# Variants of a minibinder against a DUF806 family protein

The target is a DUF806 family protein from Lentilactobacillus.

Target sequence: MEGAGSLMELPVMTVYQLIQSLHYGWIDQLYSMNIPPGADTSGKQTIVLVTSVTEPLGGYRNDRFSNMQANIQIQIFWKKEIQENIFNEEVTLMNNLENQDWLVSSHEPNTVDPDTDQITATFSVSKTITMKKEGF

Starting binder: DEDLDALKYAWVYFMFGGPIEDGRRAMAAYAERYPPGSARRRFFERIAEQFADVARRFPGDERAQRRAARNVVEVFYQELYRELQAEQQ

The two are predicted to dock like this:
């Protein structure tokens, strides 16, 4: 019997775990897919959210293996009283993800979140992943 | 962890074109390994219910259904992952 768990981790979780493994002191909360209802969103803590981006329309060709371009968005909701060099930390994170073959595919200028007044950084990384088709 | 593996299996299943109704039935059947009223039984029943909701929201659009179903799996996967990490503290 072959289980999906013996093949590979979900791409969004792979990126989440990579960031977690870097142990950045500036990350107070790290989440995948959603920020939990009980999370402190008052702006006193830096939150990093890792989400799966909807893949572009287009067919993966059907053979015994399928290649997909996994696109993962990283949002950093910087705490209001940040003392770190935001630019340096954002670049360092992007470089570390690229060192693991997660290439930056888009990067937006930092903005102020209208709901929290926090500086928000948003970028996406991508990686082509070969997946083996498995029976259910 | 077997439960996380079941969710990975479902995610891959939808990536390779698996129909939403088959995925719903598989999750409902998987839930039966747990006693009625248990948290894990309810967890997988909720996933099956979400797949049924996806089918209703995107009638006749199998690609949109599978995309939404993968999203459902990802959300439930991270919630279970977080719960398991908390149990190891």
């Amino acid at each position: 019997m072959e289980g999906a768990g013996s093949l590979m981790e979900l791409p969004v979780m792979t990126v989440y775990q990579l960031i977690q493994s870097l142990h950045y002191g500036w990350i107070d909360q790290l989440y995948s897919m959603n920020i939990p209802p009980g999370a402190d969103t008052s702006g006193k803590q830096t939150i990093v959210l890792v989400t799966s981006v909807t893949e572009p329309l287009g067919g993966y060709r059907n053979d015994r293996f399928s290649n997909m371009q996994a696109n993962i968005q990283i949002q950093i909701f910087w705490k209001k009283e940040i003392q770190e060099n935001i630019f340096n930390e954002e670049v360092t994170l992007m470089n570390n993800l690229e060192n693991q073959d997660w290439l930056v595919s888009s990067h937006e200028p930092n903005t102020v979140d209208p709901d929290t007044d926090q500086i928000t950084a948003t970028f996406s990384v991508s990686k082509t992943i070969t997946m083996k088709k498995e029976g259910f | 962890d077997e439960d996380l593996d079941a969710l990975k299996y479902a995610w891959v299943y939808f990536m390779f074109g698996g129909p939403i109704e088959d995925g719903r039935r598989a999750m409902a059947a998987y839930a039966e390994r747990y006693p009625p009223g248990s948290a894990r039984r309810r967890f997988f029943e909720r996933i099956a219910e979400q797949f049924a909701d996806v089918a209703r929201r995107f009638p006749g659009d199998e690609r949109a259904q599978r995309r939404a179903a993968r999203n459902v799996v990802e959300v439930f996967y991270q919630e279970l992952y977080r719960e398991l990490q908390a149990e190891q503290q």

All structures here are modeled, and every effect on binding is a prediction drawn from them, not a measurement.

(1) Tyr13 to His, in helix 1 of the binder, is predicted to favor binding relative to the starting design. The tyrosine rests against target Phe136, whereas the smaller histidine has no stable partner. Binder Phe16 gains target Phe65, while binder Lys8 loses its salt bridge to target Glu9 and binder Glu74 leaves target Val12. These contacts do not readily explain the gain. The mutant becomes the template, the best design so far and the base for further changes.

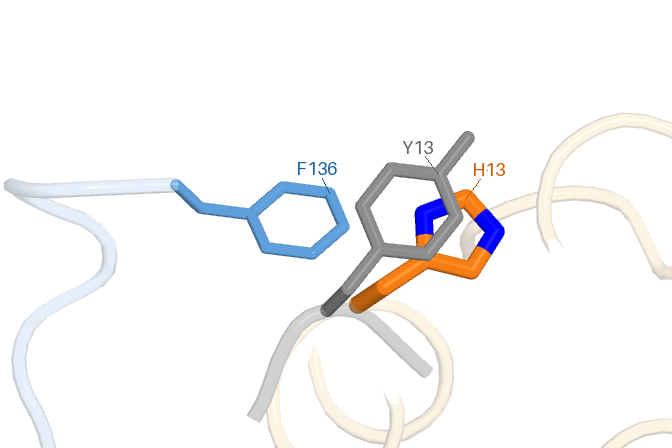
Tyr13 to His beside target Phe136, with the old side chain gray, the new one orange and the target blue. The close-ups each come from a single predicted structure, whose polar contacts are dashed; the text follows the consensus of the predictions, so the two can differ.

(2) Trp11 to Phe, also in helix 1, is scored as a predicted loss. Phenylalanine keeps the hydrophobic contacts with target Leu10, Met68 and Met131 but no longer reaches target Pro11, suggesting that the smaller ring covers too little of this patch. Binder Tyr9 also loses target Phe136, although binder Lys8 recovers its salt bridge. The template keeps Trp11.

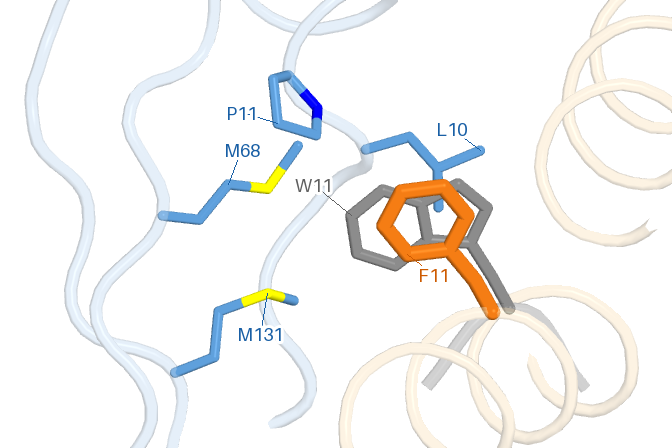
Trp11 to Phe among target Leu10, Pro11, Met68 and Met131.

(3) The Tyr81 to Leu mutant, in helix 4, is expected to bind far less tightly than the template. Tyrosine lies against target Met1 and the helical residues Met13, Tyr16 and Gln17, hydrogen bonding to the last. Leucine touches only Met13, probably because a short, branched side chain cannot span the surface that a flat ring covers. Tyr81 stays.

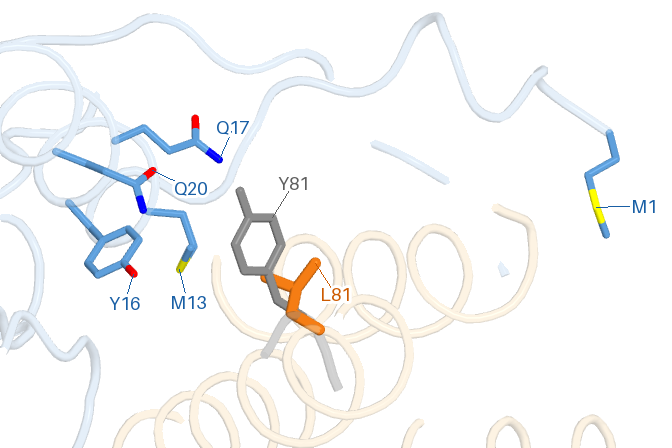
Tyr81 to Leu with target Met1, Met13, Tyr16 and Gln17.

(4) Arg82 to Asn, in helix 4, is expected to weaken binding. Arginine only grazes target Tyr31, Ser32, Asn34 and Pro36, and asparagine only brushes target Tyr16. The cost may arise among its neighbors: binder Val75 and Gln78 lose target Met33, and binder Tyr81 loses its hydrogen bond to target Gln17. The change is dropped.

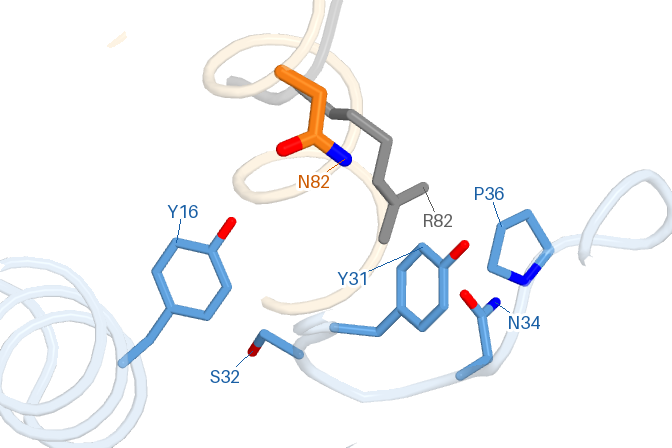
Arg82 to Asn with target Tyr16, Tyr31, Ser32, Asn34 and Pro36.

(5) For the Gln78 to Ser mutant, in helix 4, predicted binding improves greatly. Glutamine contacts target Met13, Ser32 and Met33. Serine gives up Met13, keeps the strand residues Ser32 and Met33, and adds a hydrogen bond to Ser32. Binder Arg82 now settles against target Tyr31 and Pro36 and binder Lys8 regains its salt bridge, though binder Phe16 loses target Phe65. A short polar side chain plausibly lets the helix sit more snugly on the strand. This mutant becomes the template.

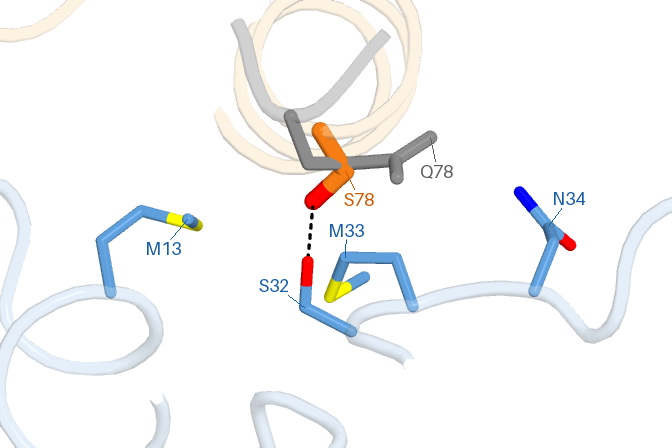
Gln78 to Ser near target Met13, Ser32 and Met33.

(6) Arg67 to Glu, earlier in helix 4, has a neutral influence on modeled binding. Either side chain leans on target Thr54, so this contact appears indifferent to the sign of the charge. The template retains Arg67.

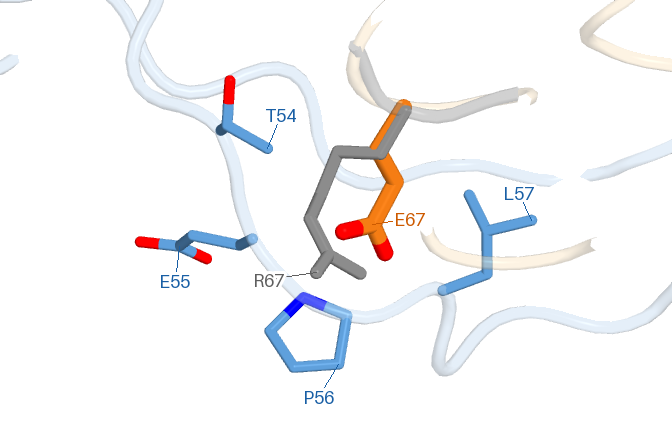
Arg67 to Glu beside target Thr54, Glu55, Pro56 and Leu57.

(7) Val12 to Trp and Met15 to Thr in helix 1, with Tyr77 to Arg in helix 4, are scored as a large predicted loss. In the template, Val12 touches target Phe136, Met15 meets target Met68 and Met131, and Tyr77 lies on target Glu9, Leu10 and Met13. The mutant cannot be placed reliably on the target, so its contacts are unknown. Crowding or lost hydrophobic packing could be responsible, but no single change can be blamed. None is kept.

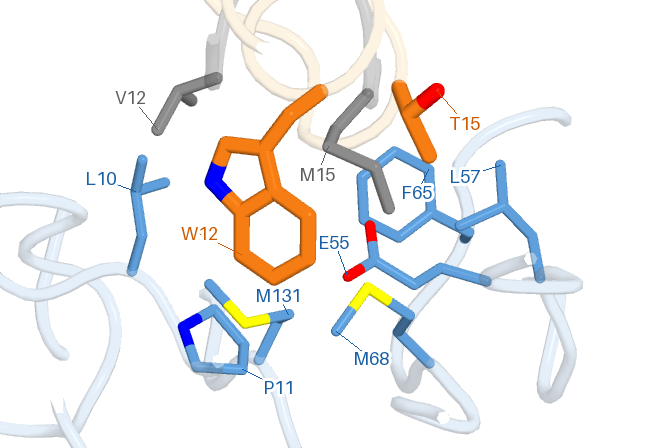
Met15 to Thr and Val12 to Trp, with target residues including Leu10, Met68 and Met131.

(8) The mutant combining Lys8 to Tyr, Trp11 to Tyr and Phe16 to His, all in helix 1, is predicted to bind less tightly than the template. Tyr8 reaches target Met131 but lacks the lysine's salt bridge to target Glu9 and hydrogen bond to the target Leu7 backbone. Tyr11 loses target Pro11 and Met68. Phe16 covers target Ser66, Met131, Lys132 and Lys133, of which His16 keeps only Lys133. The binder also shifts and its Tyr77 parts from target Glu9, so the cause is hard to localize. The template stands.

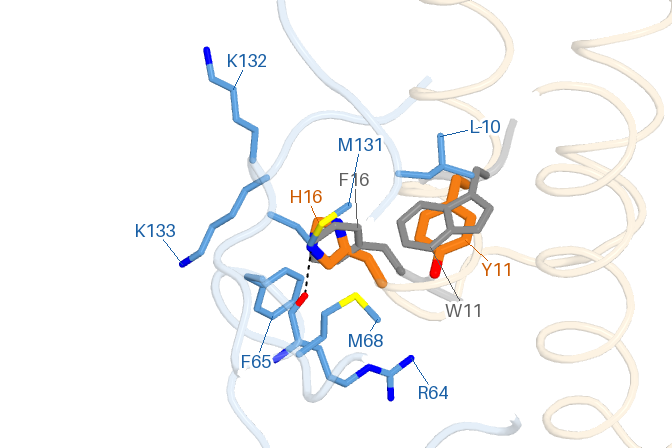
Phe16 to His and Trp11 to Tyr near target Leu10, Met68, Met131, Lys132 and Lys133.

(9) Tyr77 to Trp is expected to weaken binding severely. Tryptophan still contacts target Leu10 and Met13 but loses both the packing and the hydrogen bond with target Glu9, against which binder Lys8 also stops packing. An aromatic ring alone seems insufficient here; the tyrosine's shape and hydroxyl probably suit the glutamate. Tyr77 is retained.

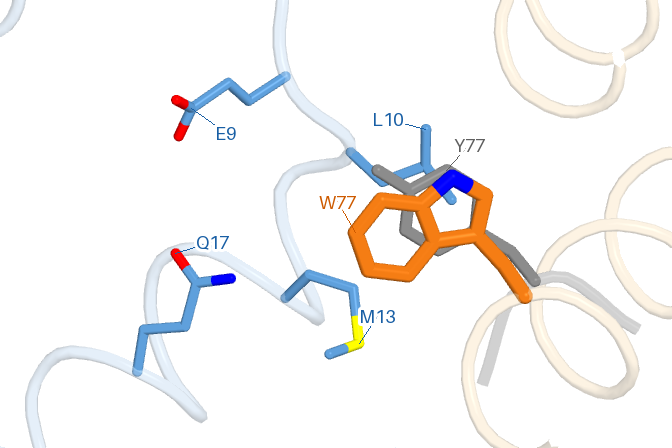
Tyr77 to Trp with target Glu9, Leu10, Met13 and Gln17.

(10) For the Tyr81 to Phe mutant, predicted binding persists essentially unchanged. Phenylalanine gives up the hydrogen bond to target Gln17 but lies across target Met13, Tyr16 and Gln17. Set beside the leucine of mutant 3, this suggests that the ring matters more than the hydroxyl. The template keeps Tyr81.

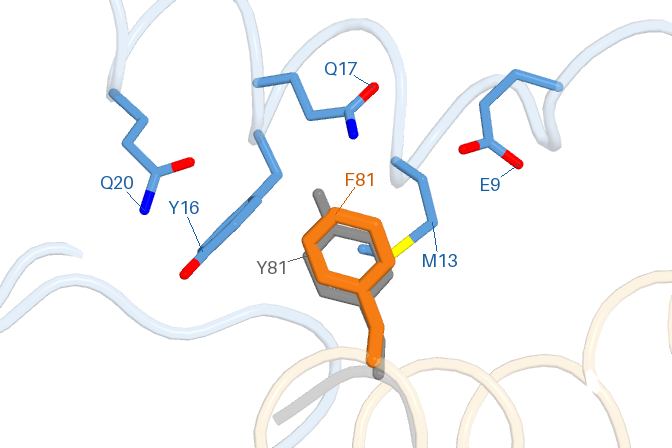
Tyr81 to Phe beside target Met13, Tyr16 and Gln17.

(11) Lys8 to Phe, Arg67 to Thr and Tyr81 to Trp together disfavor binding in the model. Phe8 touches target Met8 and Glu9 without the lysine's polar bonds, Thr67 only skims target Thr54 and Pro56, and Trp81 covers target Met13, Tyr16 and Gln17 without a hydrogen bond. Binder Tyr77 loses its bond to target Glu9, while binder Arg70 gains one to the target Glu55 backbone. Disturbance around Glu9 may contribute, but the changes are not separated. All are dropped.

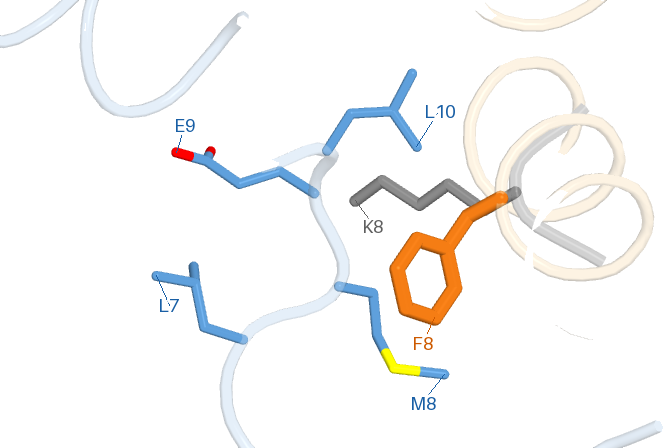
Lys8 to Phe alongside target Leu7, Met8, Glu9 and Leu10.

(12) Tyr9 to Phe, in helix 1, is scored as neutral for predicted binding. Tyrosine hydrogen bonds to the target Ala4 backbone and touches target Ala4, Leu7 and Phe136; phenylalanine keeps only Leu7. The lost contacts lie near the target's chain ends, which may be too mobile to contribute much. The template is unchanged.

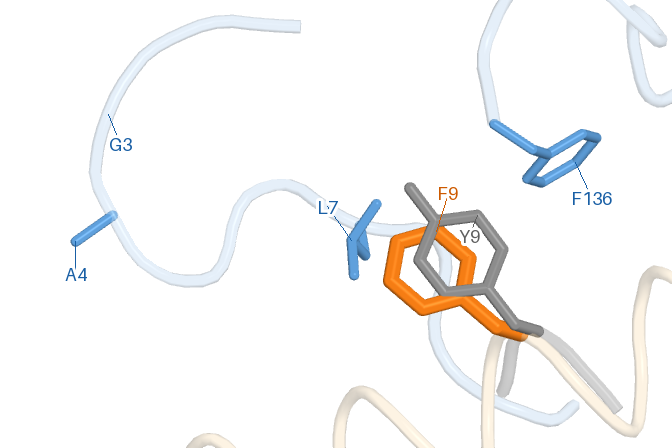
Tyr9 to Phe with target Gly3, Ala4, Leu7 and Phe136.

(13) The Glu79 to His mutant, in helix 4, is expected to bind about as well as the template. Neither side chain makes a lasting contact with the target, which fits the result. Binder Lys8 loses its salt bridge and binder Arg82 leaves target Pro36, at no evident cost. The change is not adopted.

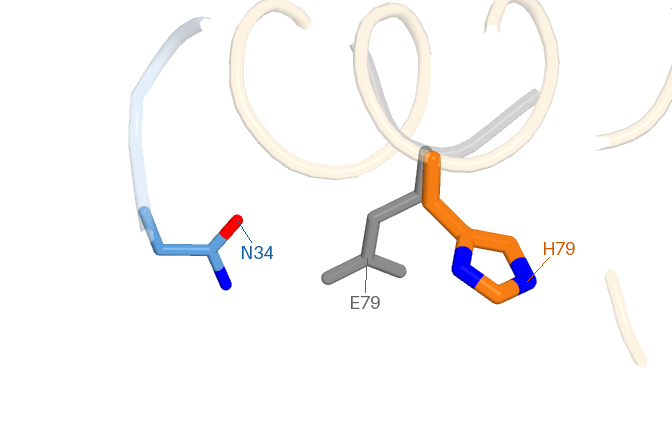
Glu79 to His near target Asn34.

(14) Tyr77 to Glu is expected to weaken binding sharply. No dependable bound arrangement emerges for this mutant. The change removes the ring that lies on target Leu10 and Met13 and would put a negative charge beside target Glu9, so lost packing and repulsion are both likely causes. Tyr77 stays.

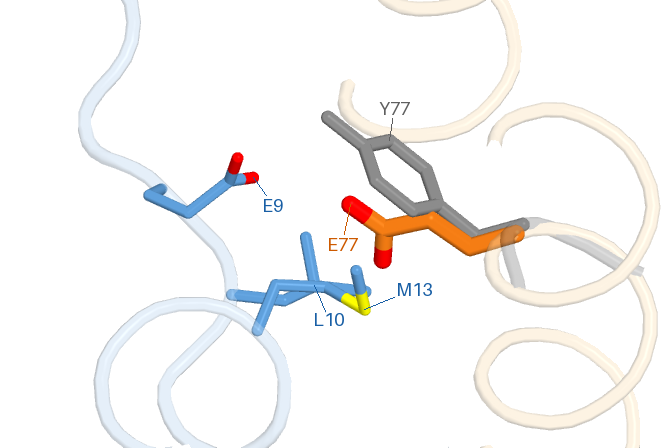
Tyr77 to Glu, overlaid on the template's pose, with target Glu9, Leu10 and Met13.

(15) For the mutant carrying Trp11 to Asn, Gly17 to Asp and Tyr81 to Ile, predicted binding deteriorates greatly. Its placement is too uncertain to assign contacts. Gly17 sits in a binder loop with no regular target partner, whereas Trp11 and Tyr81 cover the target patches around Leu10 and Met13, respectively. Removing both rings is a plausible cause, though an effect on the loop cannot be excluded. The template stands.

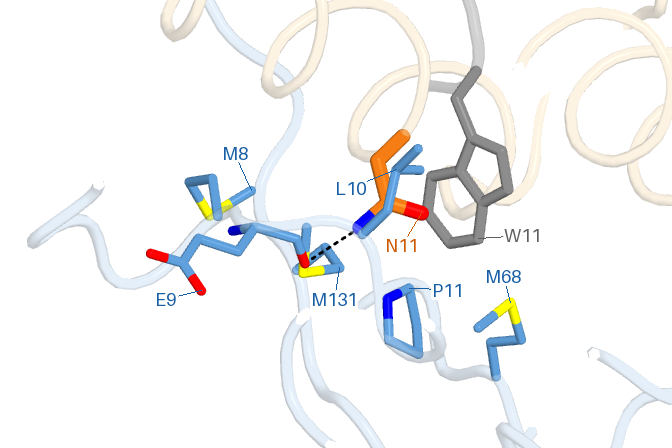
Trp11 to Asn among target Leu10, Pro11, Met68 and Met131.

(16) Trp11 to Tyr, on its own, has a neutral influence on predicted binding. Tyrosine loses target Met68 but keeps target Leu10, Pro11 and Met131, and binder Phe16 gains target Phe65. Phenylalanine, on an earlier template, loses Pro11 instead and fares worse, so reaching Pro11 may be what counts. Tyr11 alone is also unlikely to explain mutant 8. The template keeps Trp11.

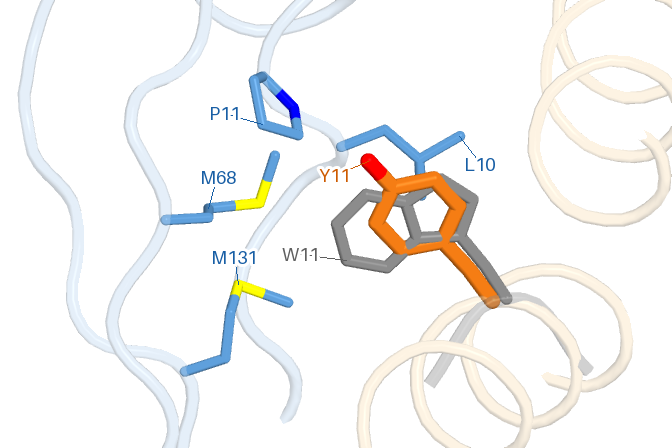
Trp11 to Tyr with target Leu10, Pro11, Met68 and Met131.

(17) Tyr9 to Arg in helix 1, with Arg66 to Ala and Gln85 to Glu in helix 4, is scored as a predicted gain. Arg9 keeps target Leu7 and Phe136 but releases target Ala4, and position 66 has no settled contact before or after. Gln85 scarcely reaches target Tyr16 and Gln20, whereas Glu85, a good hydrogen bond acceptor, bonds to both and rests on Tyr16. Binder Ala10, Trp11 and Val12 gain target Phe136, Met8 and Lys133, respectively, while binder Lys8 loses its salt bridge. The new hydrogen bonds may help, but no mutant isolates them. All three changes enter the template.

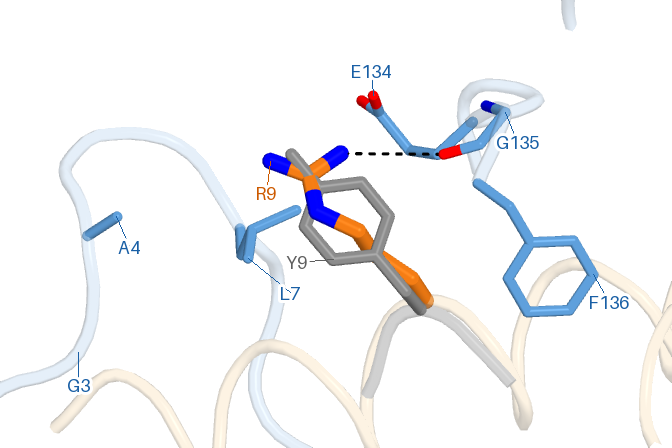
Tyr9 to Arg near target Ala4, Leu7 and Phe136.

(18) The Glu74 to Gln mutant, in helix 4, is predicted to bind about as well as the new template. Both side chains touch target Met33 and hydrogen bond to target Ser52, and glutamine adds target Leu10. The bond apparently needs a polar group but no charge. Glu74 is retained.

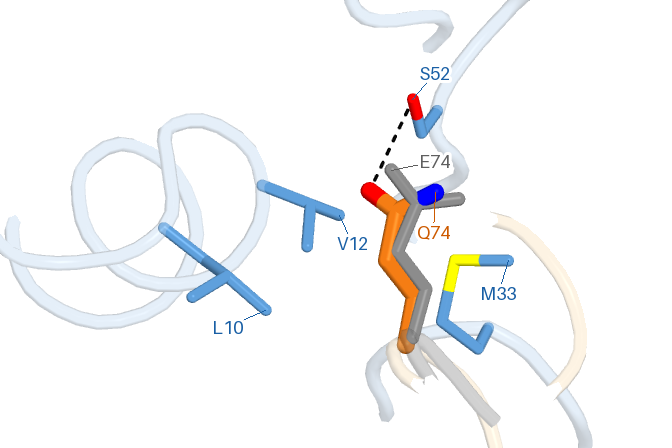
Glu74 to Gln with target Leu10, Val12, Met33 and Ser52.

(19) Asp1 to Arg, at the binder's N terminus, is expected to leave binding much as it is. Aspartate only brushes target Met1 through Ala4, and arginine finds no consistent partner. Binder Met15 and Ala66 gain target Pro56, and Met15 forms a backbone hydrogen bond with target Leu57, while binder Arg67 and Glu85 lose packing with target Thr54 and Tyr16, respectively. These distant shifts have no clear link to the change, which is not kept.

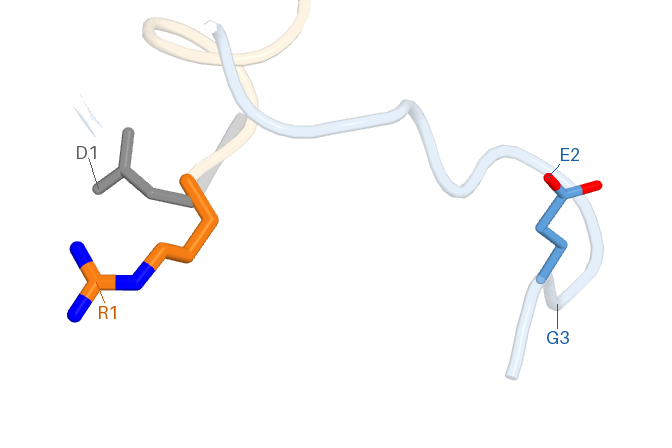
Asp1 to Arg beside target Glu2 and Gly3.

The best design overall is mutant 17, which carries Tyr9 to Arg, Tyr13 to His, Arg66 to Ala, Gln78 to Ser and Gln85 to Glu. It is predicted to bind far better than the starting design, and its interface is modeled with confidence.

Final binder: DEDLDALKRAWVHFMFGGPIEDGRRAMAAYAERYPPGSARRRFFERIAEQFADVARRFPGDERAQARAARNVVEVFYSELYRELEAEQQ

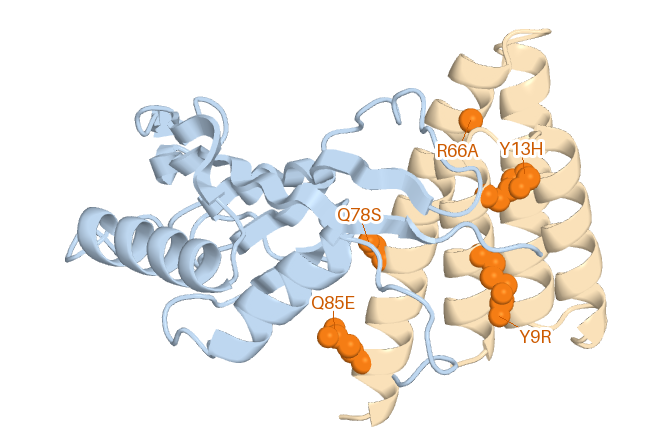
The final complex, with the target pale blue, the binder pale orange and side chains that differ from the start as orange spheres.

The predictions favor a binder that engages this target through helices 1 and 4. On helix 4, they call for tyrosine at position 77, bonded to target Glu9 and lying on target Leu10 and Met13, and for tyrosine or phenylalanine at 81, across target Met13, Tyr16 and Gln17. Small, polar serine is strongly preferred to glutamine at 78, beside target Ser32, and arginine is preferred to asparagine at 82. Glutamate or glutamine serves at 74. Glutamate at 85 appears to suit target Tyr16 and Gln20, though its support comes only from a combined mutant.

On helix 1, the predictions favor tryptophan or tyrosine at 11, reaching target Leu10, Pro11 and Met131, and histidine over tyrosine at 13. Binder Met15 and Phe16 add hydrophobic packing around target Met131, and binder Lys8 lies along target Leu7 to Leu10, but none of these is tested alone. Binder positions 1, 9, 67 and 79 tolerate the single changes tried. The choices to avoid, by these predictions, are tryptophan or glutamate at 77, leucine at 81 and, less severely, phenylalanine at 11 or asparagine at 82.